# Mutating a minibinder against the cyclin-dependent kinases regulatory subunit

Our target was a eukaryotic cyclin-dependent kinases regulatory subunit.

Target sequence: MSGTAHNGFYYSRKYYDDVYEYRHVIMPEEMVKKYNFDHLLSEQEWRGLGIQMSQGWVHYDYHKPEPNILMFRRPHDGNIPEDAQ

Starting binder sequence: QPSYSYYGYYSPEELGADPEEMKKVYELPLSASIEERIASIKRILKFLDKLEKKGKNLRLIRHLKQSAKTLLEMYRQMAQ

Co-folded model of the target and the binder:
Amino acid sequence: MSGTAHNGFYYSRKYYDDVYEYRHVIMPEEMVKKYNFDHLLSEQEWRGLGIQMSQGWVHYDYHKPEPNILMFRRPHDGNIPEDAQ
Amino acid sequence: QPSYSYYGYYSPEELGADPEEMKKVYELPLSASIEERIASIKRILKFLDKLEKKGKNLRLIRHLKQSAKTLLEMYRQMAQ
Repeated sequence: MSGTAHNGFYYSRKYYDDVYEYRHVIMPEEMVKKYNFDHLLSEQEWRGLGIQMSQGWVHYDYHKPEPNILMFRRPHDGNIPEDAQ
Repeated sequence: QPSYSYYGYYSPEELGADPEEMKKVYELPLSASIEERIASIKRILKFLDKLEKKGKNLRLIRHLKQSAKTLLEMYRQMAQ
């Protein structure tokens, strides 16, 4: 059930505010039907689904109309890439 | 019944929104095509623009707009 080389996960580019960098991950729709998304996922849980990201990312919200879109954030060091918007 | 759900995101009161309007704007079936998902994000952006003019909770509304714009860009790239 984990992702394959084609795994079906899509990762957005990052965007920033003063405190956090943010990223969205779109998971396969069949996974949404399989899992009960009534809670925010721990790192162990979303890594267990096959989501691959560096350290420090926290699943902090869902995109309300599309629960297969998980919203992640982590603190940044103040260096915001000029092209990140 | 996963066609729609209101995850504990933000209340209409928190956004200064009419609850019935917000419910309609955020409706999207799980079977939605990528074009329908794009249309949904565009509806949400227009709705957030309307709320921004009311002036309540502007920081949150602007954050939600940035999130929606990022998703729109992502879906448009996927559709190519």

Every structure here was modelled, so take each effect on binding as a prediction rather than a measurement.

## Q66G and S67I

Introduced into the binder's third helix, Q66G and S67I compromised the predicted affinity. Gln66 had rested against the target's Tyr15, and Ser67 had hydrogen-bonded to the target's His24. The mutant could not be placed reliably on the target. Glycine may have loosened the helix, and an isoleucine side chain cannot hydrogen-bond, but we cannot separate the two effects.

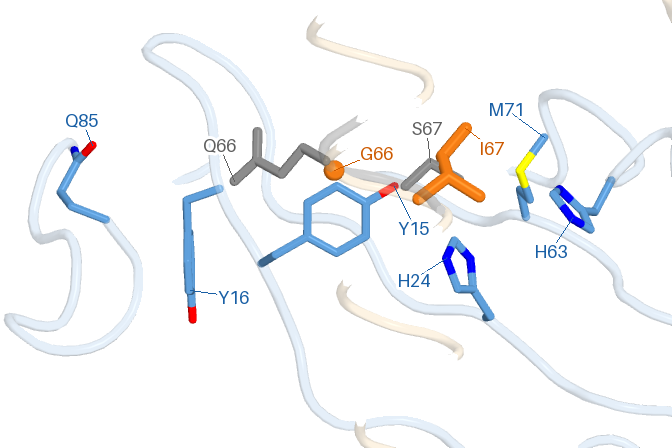
Here are Q66G and S67I near the target's Tyr15 and His24, with old side chains gray, new ones orange and target residues blue. Each close-up shows one of several predicted models, with close polar atoms joined by dashes; the text counts only contacts that most of the models share.

## H63Y

Of the running best and the H63Y mutant, the better predicted binder was the running best. The binder's His63, on helix 3, had leaned on the target's Tyr22 and hydrogen-bonded to its Tyr60. With tyrosine there, no convincing complex emerged. Perhaps the longer side chain could not fit where histidine had met both partners.

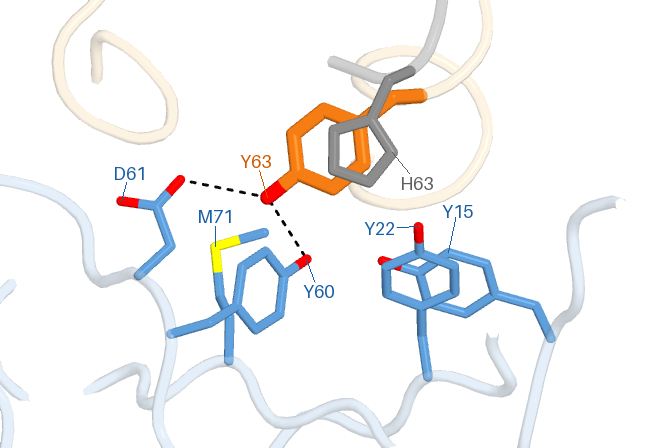
H63Y is shown with the target's Tyr15, Tyr22 and Tyr60.

## Y9E and Q66M

When Y9E and Q66M went into the running best, predicted binding was essentially unchanged. The binder's loop residue Tyr9 had lain against the target's Lys64, whereas glutamate found no lasting partner, despite a charge that might have attracted the lysine. On helix 3, Met66 took over the contact with the target's Tyr15. Neither mutation was kept.

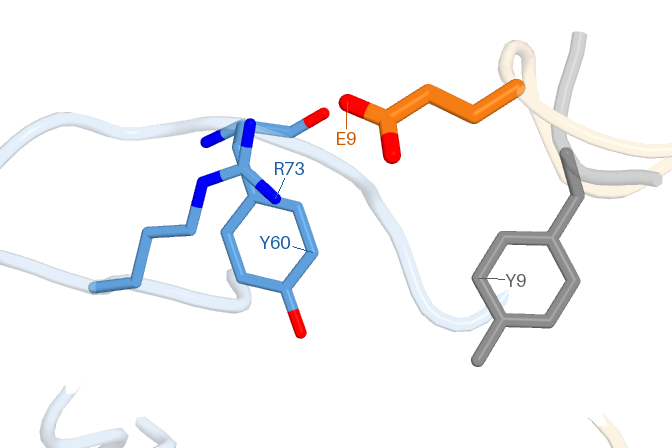
Y9E appears near the target's Tyr60 and Arg73, with the old binder laid onto the new pose.

## Q66M

Computed binding strength for Q66M alone seemed level with the running best. Methionine and glutamine have similar reach, and both lay against the target's Tyr15, so the amide apparently added little. Since the preceding mutant had fared the same, Y9E probably mattered little too.

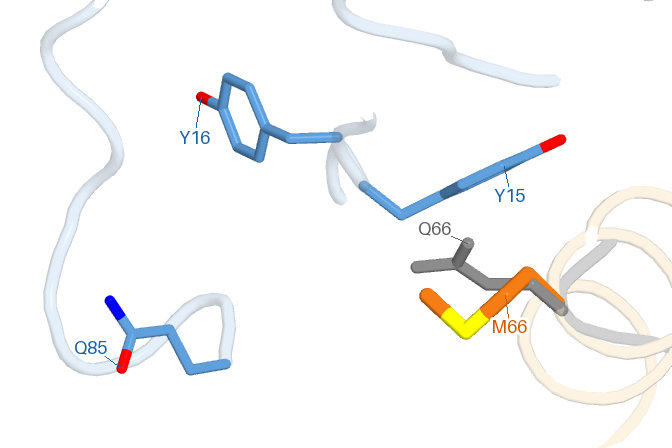
Here Q66M sits beside the target's Tyr15 and Tyr16.

## Q66F and T70L

The mutant carrying Q66F and T70L came out with a predicted loss of affinity. These positions lay one turn apart on helix 3, where both had touched the target's Tyr15 and Thr70 had also reached its His24. The model of the mutant complex was too uncertain to read. Larger hydrophobic groups may have crowded this patch, though either mutation could have been responsible.

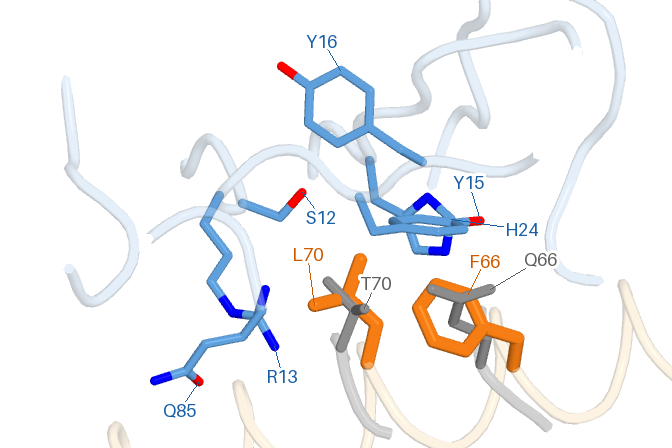
Q66F and T70L are drawn with the target's Arg13, Tyr15 and His24.

## R37P

Placed in the binder's second helix, R37P conserved the predicted affinity. Arg37 had formed salt bridges with the target's Glu29 and Glu66. Proline merely rested against Glu66, and the binder's Leu28 lost touch with that residue. Proline also tends to strain helices, so the contacts do not readily explain the tie, unless those salt bridges were worth little. The running best kept arginine.

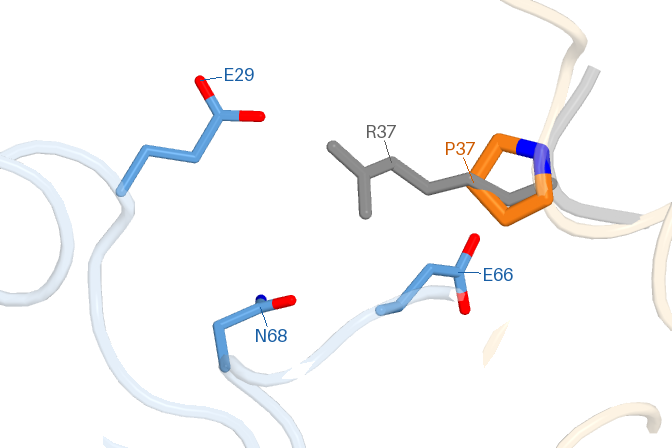
This view shows R37P near the target's Glu29 and Glu66.

## M74K

Between the running best and the M74K mutant, the prediction favored the running best. Met74, on helix 3, had nestled among the target's Tyr10, Tyr11, Ser12 and Ile26, and lysine left the binder without a dependable placement. The likely reason was the cost of burying a charge on a strand surface suited to a nonpolar side chain.

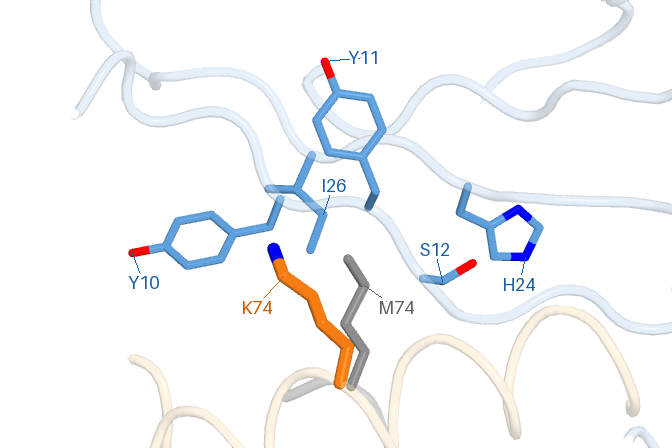
M74K appears among the target's Tyr10, Tyr11, Ser12 and Ile26, with the mutant laid onto the earlier design's pose.

## S5D

Introducing S5D left modelled binding about where it had been. In the binder's opening loop, neither serine nor aspartate made persistent contact with the target, so the added charge presumably had little to act on. Serine stayed.

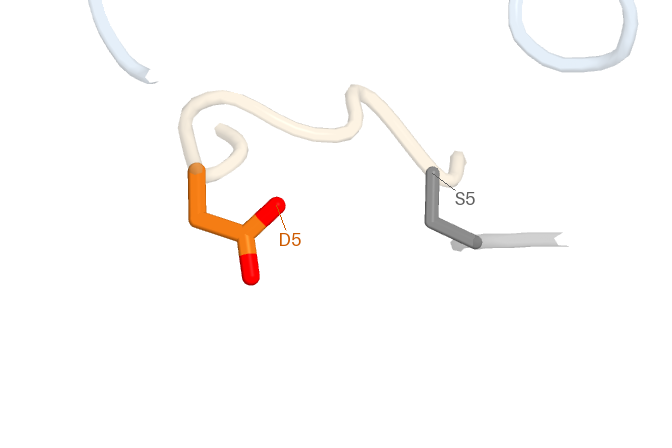
Here is S5D, with the old binder laid onto the new pose and no target residue near enough to draw.

## Y9A and Y26M

With Y9A and Y26M, predicted binding strength seemed on a par with the running best. Alanine preserved the binder loop's contact with the target's Lys64. On helix 1, however, Met26 gave up tyrosine's contact with the target's Pro65, and the binder's Leu28 also came away from that proline. These contacts looked dispensable in this setting, but the pair was not carried forward.

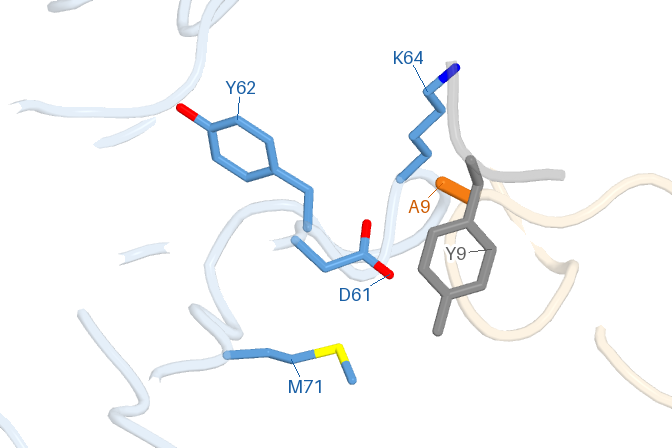
Y9A is shown beside the target's Asp61, Tyr62 and Lys64.

## L30Y

For the L30Y mutant, the prediction was parity in affinity. The binder's loop residue Leu30 had sat against the target's Pro67, while tyrosine met its Lys33 instead. The binder's Ser67 also gained a backbone hydrogen bond with the target's His24. Gains and losses may have cancelled, and leucine stayed.

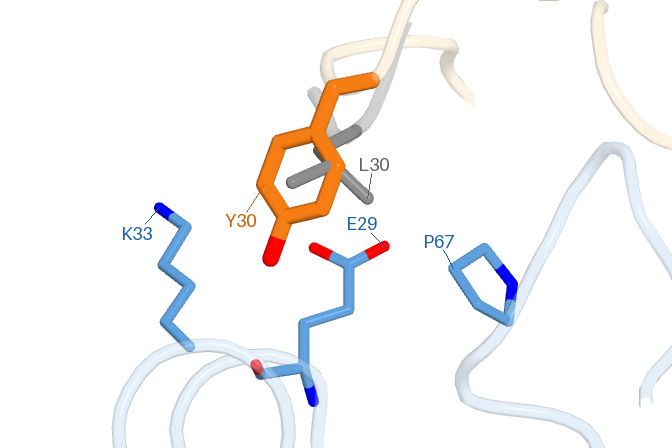
This is L30Y with the target's Lys33 and Pro67.

## R37F

Put into the binder, R37F gave a poorer predicted affinity. Arginine had paired with the target's Glu29 and Glu66, and with phenylalanine no trustworthy bound arrangement appeared. Remember that proline had shed the same salt bridges without penalty. That pointed to the bulky ring, more than the missing charge, as the probable trouble.

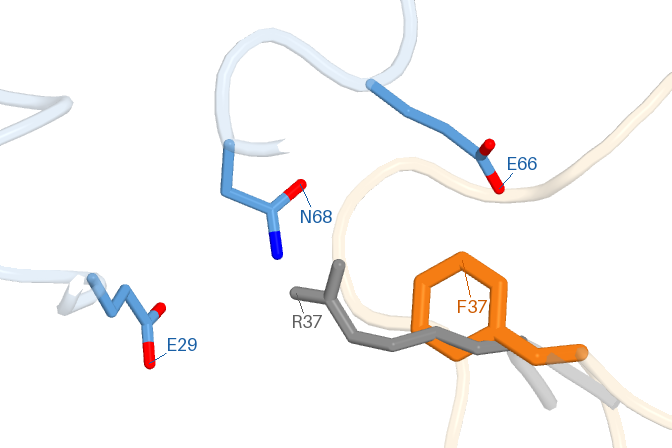
R37F is drawn near the target's Glu29, Glu66 and Asn68.

## R37A

Of the running best and the R37A mutant, neither was predicted to bind better. Alanine only grazed the target's Glu66, and the binder's Leu28 and Tyr75 lost their contacts with it. In possible compensation, the binder's Ser31 hydrogen-bonded to Glu66 and its Gln77 met the target's Ser2. A small residue was again tolerated here, and the starting design remained the running best.

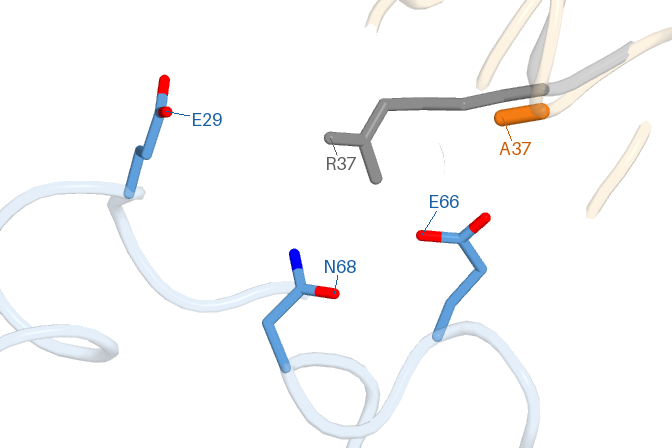
Here R37A appears with the target's Glu29 and Glu66.

## R37K and I41K

When R37K and I41K entered the running best, predicted binding improved greatly. Both lay on helix 2. Lys37 preserved the salt bridges to the target's Glu29 and Glu66. Ile41 had scarcely reached Glu66, but Lys41 formed a salt bridge with it, and both pressed against and hydrogen-bonded to the target's His63. The binder's Thr70 lost contact with the target's His24.

The new interactions suggested that Lys41 supplied a polar partner this target loop had lacked, although neither mutation was tested alone. This mutant became the running best.

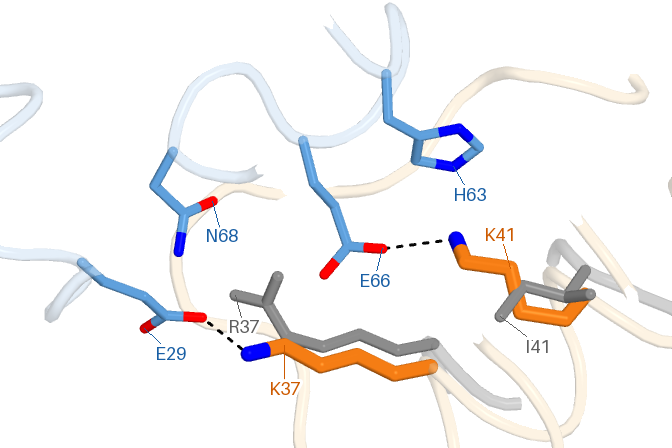
R37K and I41K are shown with the target's Glu29, His63 and Glu66.

## K37R and K41R

Predicted binding strength with K37R and K41R seemed lower than for the new running best. Both arginines paired with the target's Glu66, but position 37 lost the target's Glu29 and position 41 lost its His63. The binder shifted, making some contacts and breaking others, including those of its Tyr7 with the target's His39 and Leu40. Charge was unchanged, so the shape of arginine's broad tip may have mattered. Both lysines stayed.

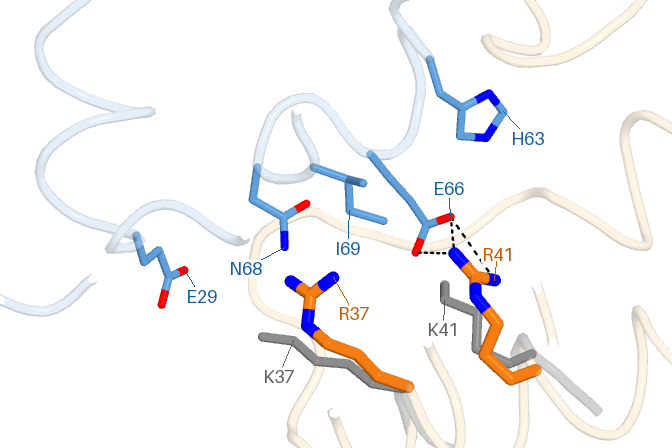
Here are K37R and K41R near the target's Glu29, His63 and Glu66.

## Y75R

The Y75R mutant brought a predicted gain in affinity. On helix 3, Tyr75 had lain against the target's Ile26 and hydrogen-bonded to its Glu66. Arginine kept the Ile26 contact and made a salt bridge to Glu66, plausibly a better match for a carboxylate beside a nonpolar patch.

The binder's opening loop adjusted too. Its Tyr7 left the target's His39 and Leu40 for a backbone hydrogen bond with Lys64, and its Tyr9 met the target's Asp61. Elsewhere, the binder's Glu73 left the target's Ser2. Y75R joined the two lysines in the running best.

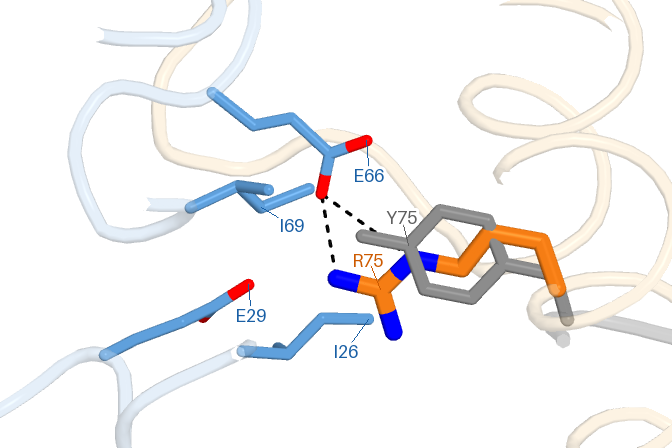
Y75R is drawn beside the target's Ile26 and Glu66.

## I44K

Added to the binder, I44K severely compromised the predicted affinity. Ile44, on helix 2, had only brushed the target's His63 and Pro65, and lysine only brushed His63, which hardly explains so large a loss. Despite some new contacts elsewhere, the binder lost the hydrogen bond from Tyr7 to the target's Lys64, and its Tyr9 and Tyr26 left the target's Asp61 and Pro65, respectively. Isoleucine may have supported the binder's own fold.

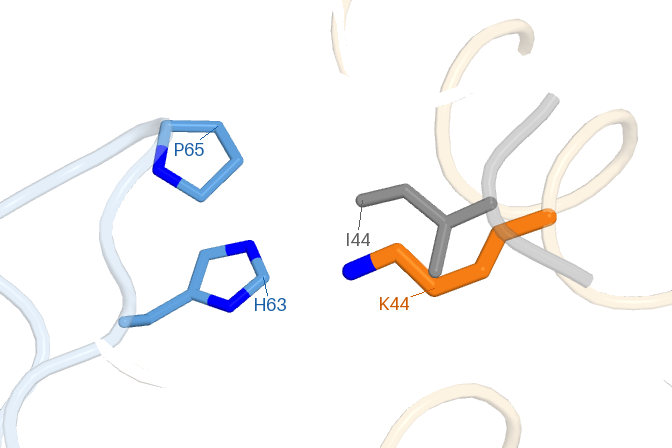
This view shows I44K near the target's His63 and Pro65.

## S67M

Of the running best and the S67M mutant, the running best was expected to bind better. On helix 3, methionine replaced serine's hydrogen bond to the target's His24 with packing against that histidine and the target's Met71. The binder's Tyr7 also lost its hydrogen bond to the target's Lys64, and its Tyr9 left the target's Asp61. As with the earlier mutant containing S67I, nonpolar bulk seemed a poor substitute for a small hydroxyl.

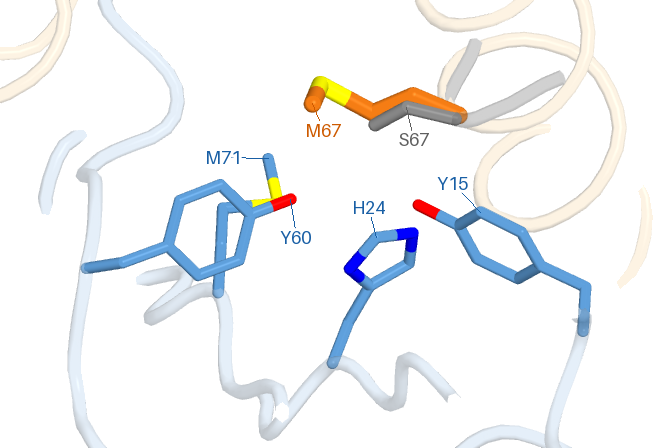
S67M appears with the target's His24 and Met71.

## K37Y

When K37Y was introduced, predicted binding weakened sharply. In the running best, Lys37 had made a salt bridge with the target's Glu29 and lain along its Glu66. The mutant yielded no credible complex. This echoed R37F, suggesting that a large aromatic ring did not suit this acidic site, even with a hydroxyl attached.

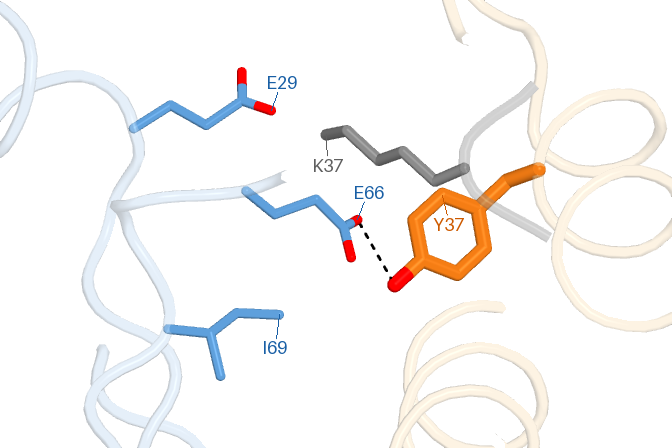
Here is K37Y near the target's Glu29, Glu66 and Ile69.

## Y7A and R75L

With Y7A and R75L, computed binding strength seemed far lower than for the running best. In the binder's loop, Tyr7 had held the target's Lys64 through packing and a backbone hydrogen bond, while alanine just skimmed the target's Asp61. On helix 3, Leu75 lost the salt bridge and hardly reached the target's Glu66 or Ile26. Separate parts of the interface receded at once, so we cannot apportion the loss.

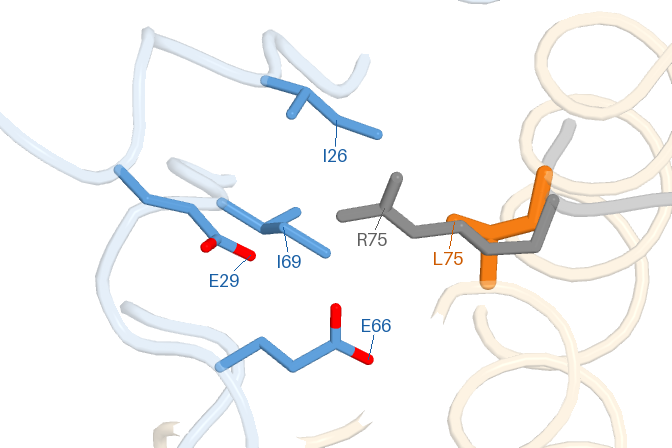
R75L is shown beside the target's Ile26 and Glu66.

## The design with R37K, I41K and Y75R

The best design overall carried R37K, I41K and Y75R. It had a confidently modelled interface and was predicted to bind far better than the starting binder.

Final binder sequence: QPSYSYYGYYSPEELGADPEEMKKVYELPLSASIEEKIASKKRILKFLDKLEKKGKNLRLIRHLKQSAKTLLEMRRQMAQ

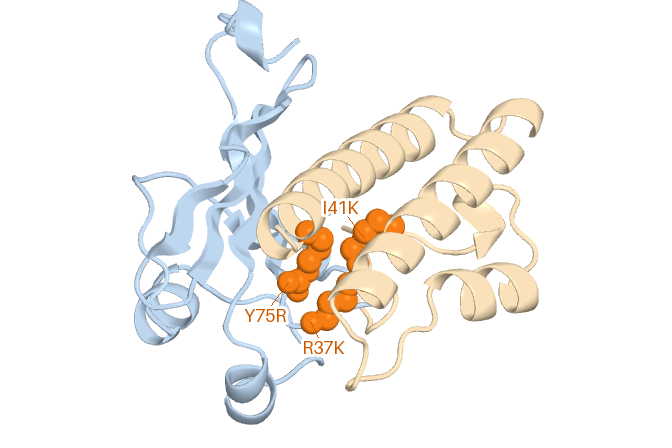
Here is the whole final complex, with the target pale blue, the binder pale orange and side chains that differ from the start as orange spheres.

So what did this target want? Along its strands, the predictions favored a closely fitting binder helix, with nonpolar Met74 against the target's Tyr10 and Ile26, small polar Ser67 at its His24, and the binder's His63 at its Tyr22 and Tyr60. Binder position 66 accepted glutamine or methionine. The binder's Leu71 added packing and its Glu73 paired with the target's Arg13, though neither was varied.

Around the target's Glu29, His63 and Glu66, the predictions favored long, positively charged binder side chains: lysines together at 37 and 41, and arginine at 75. They disfavored aromatic rings at 37, arginines at both 37 and 41, lysine at 44 or 74, tyrosine at 63 and nonpolar bulk at 67. Positive charge appeared to help where it could reach an acidic partner, while the nonpolar residues at 44 and 74 were better kept.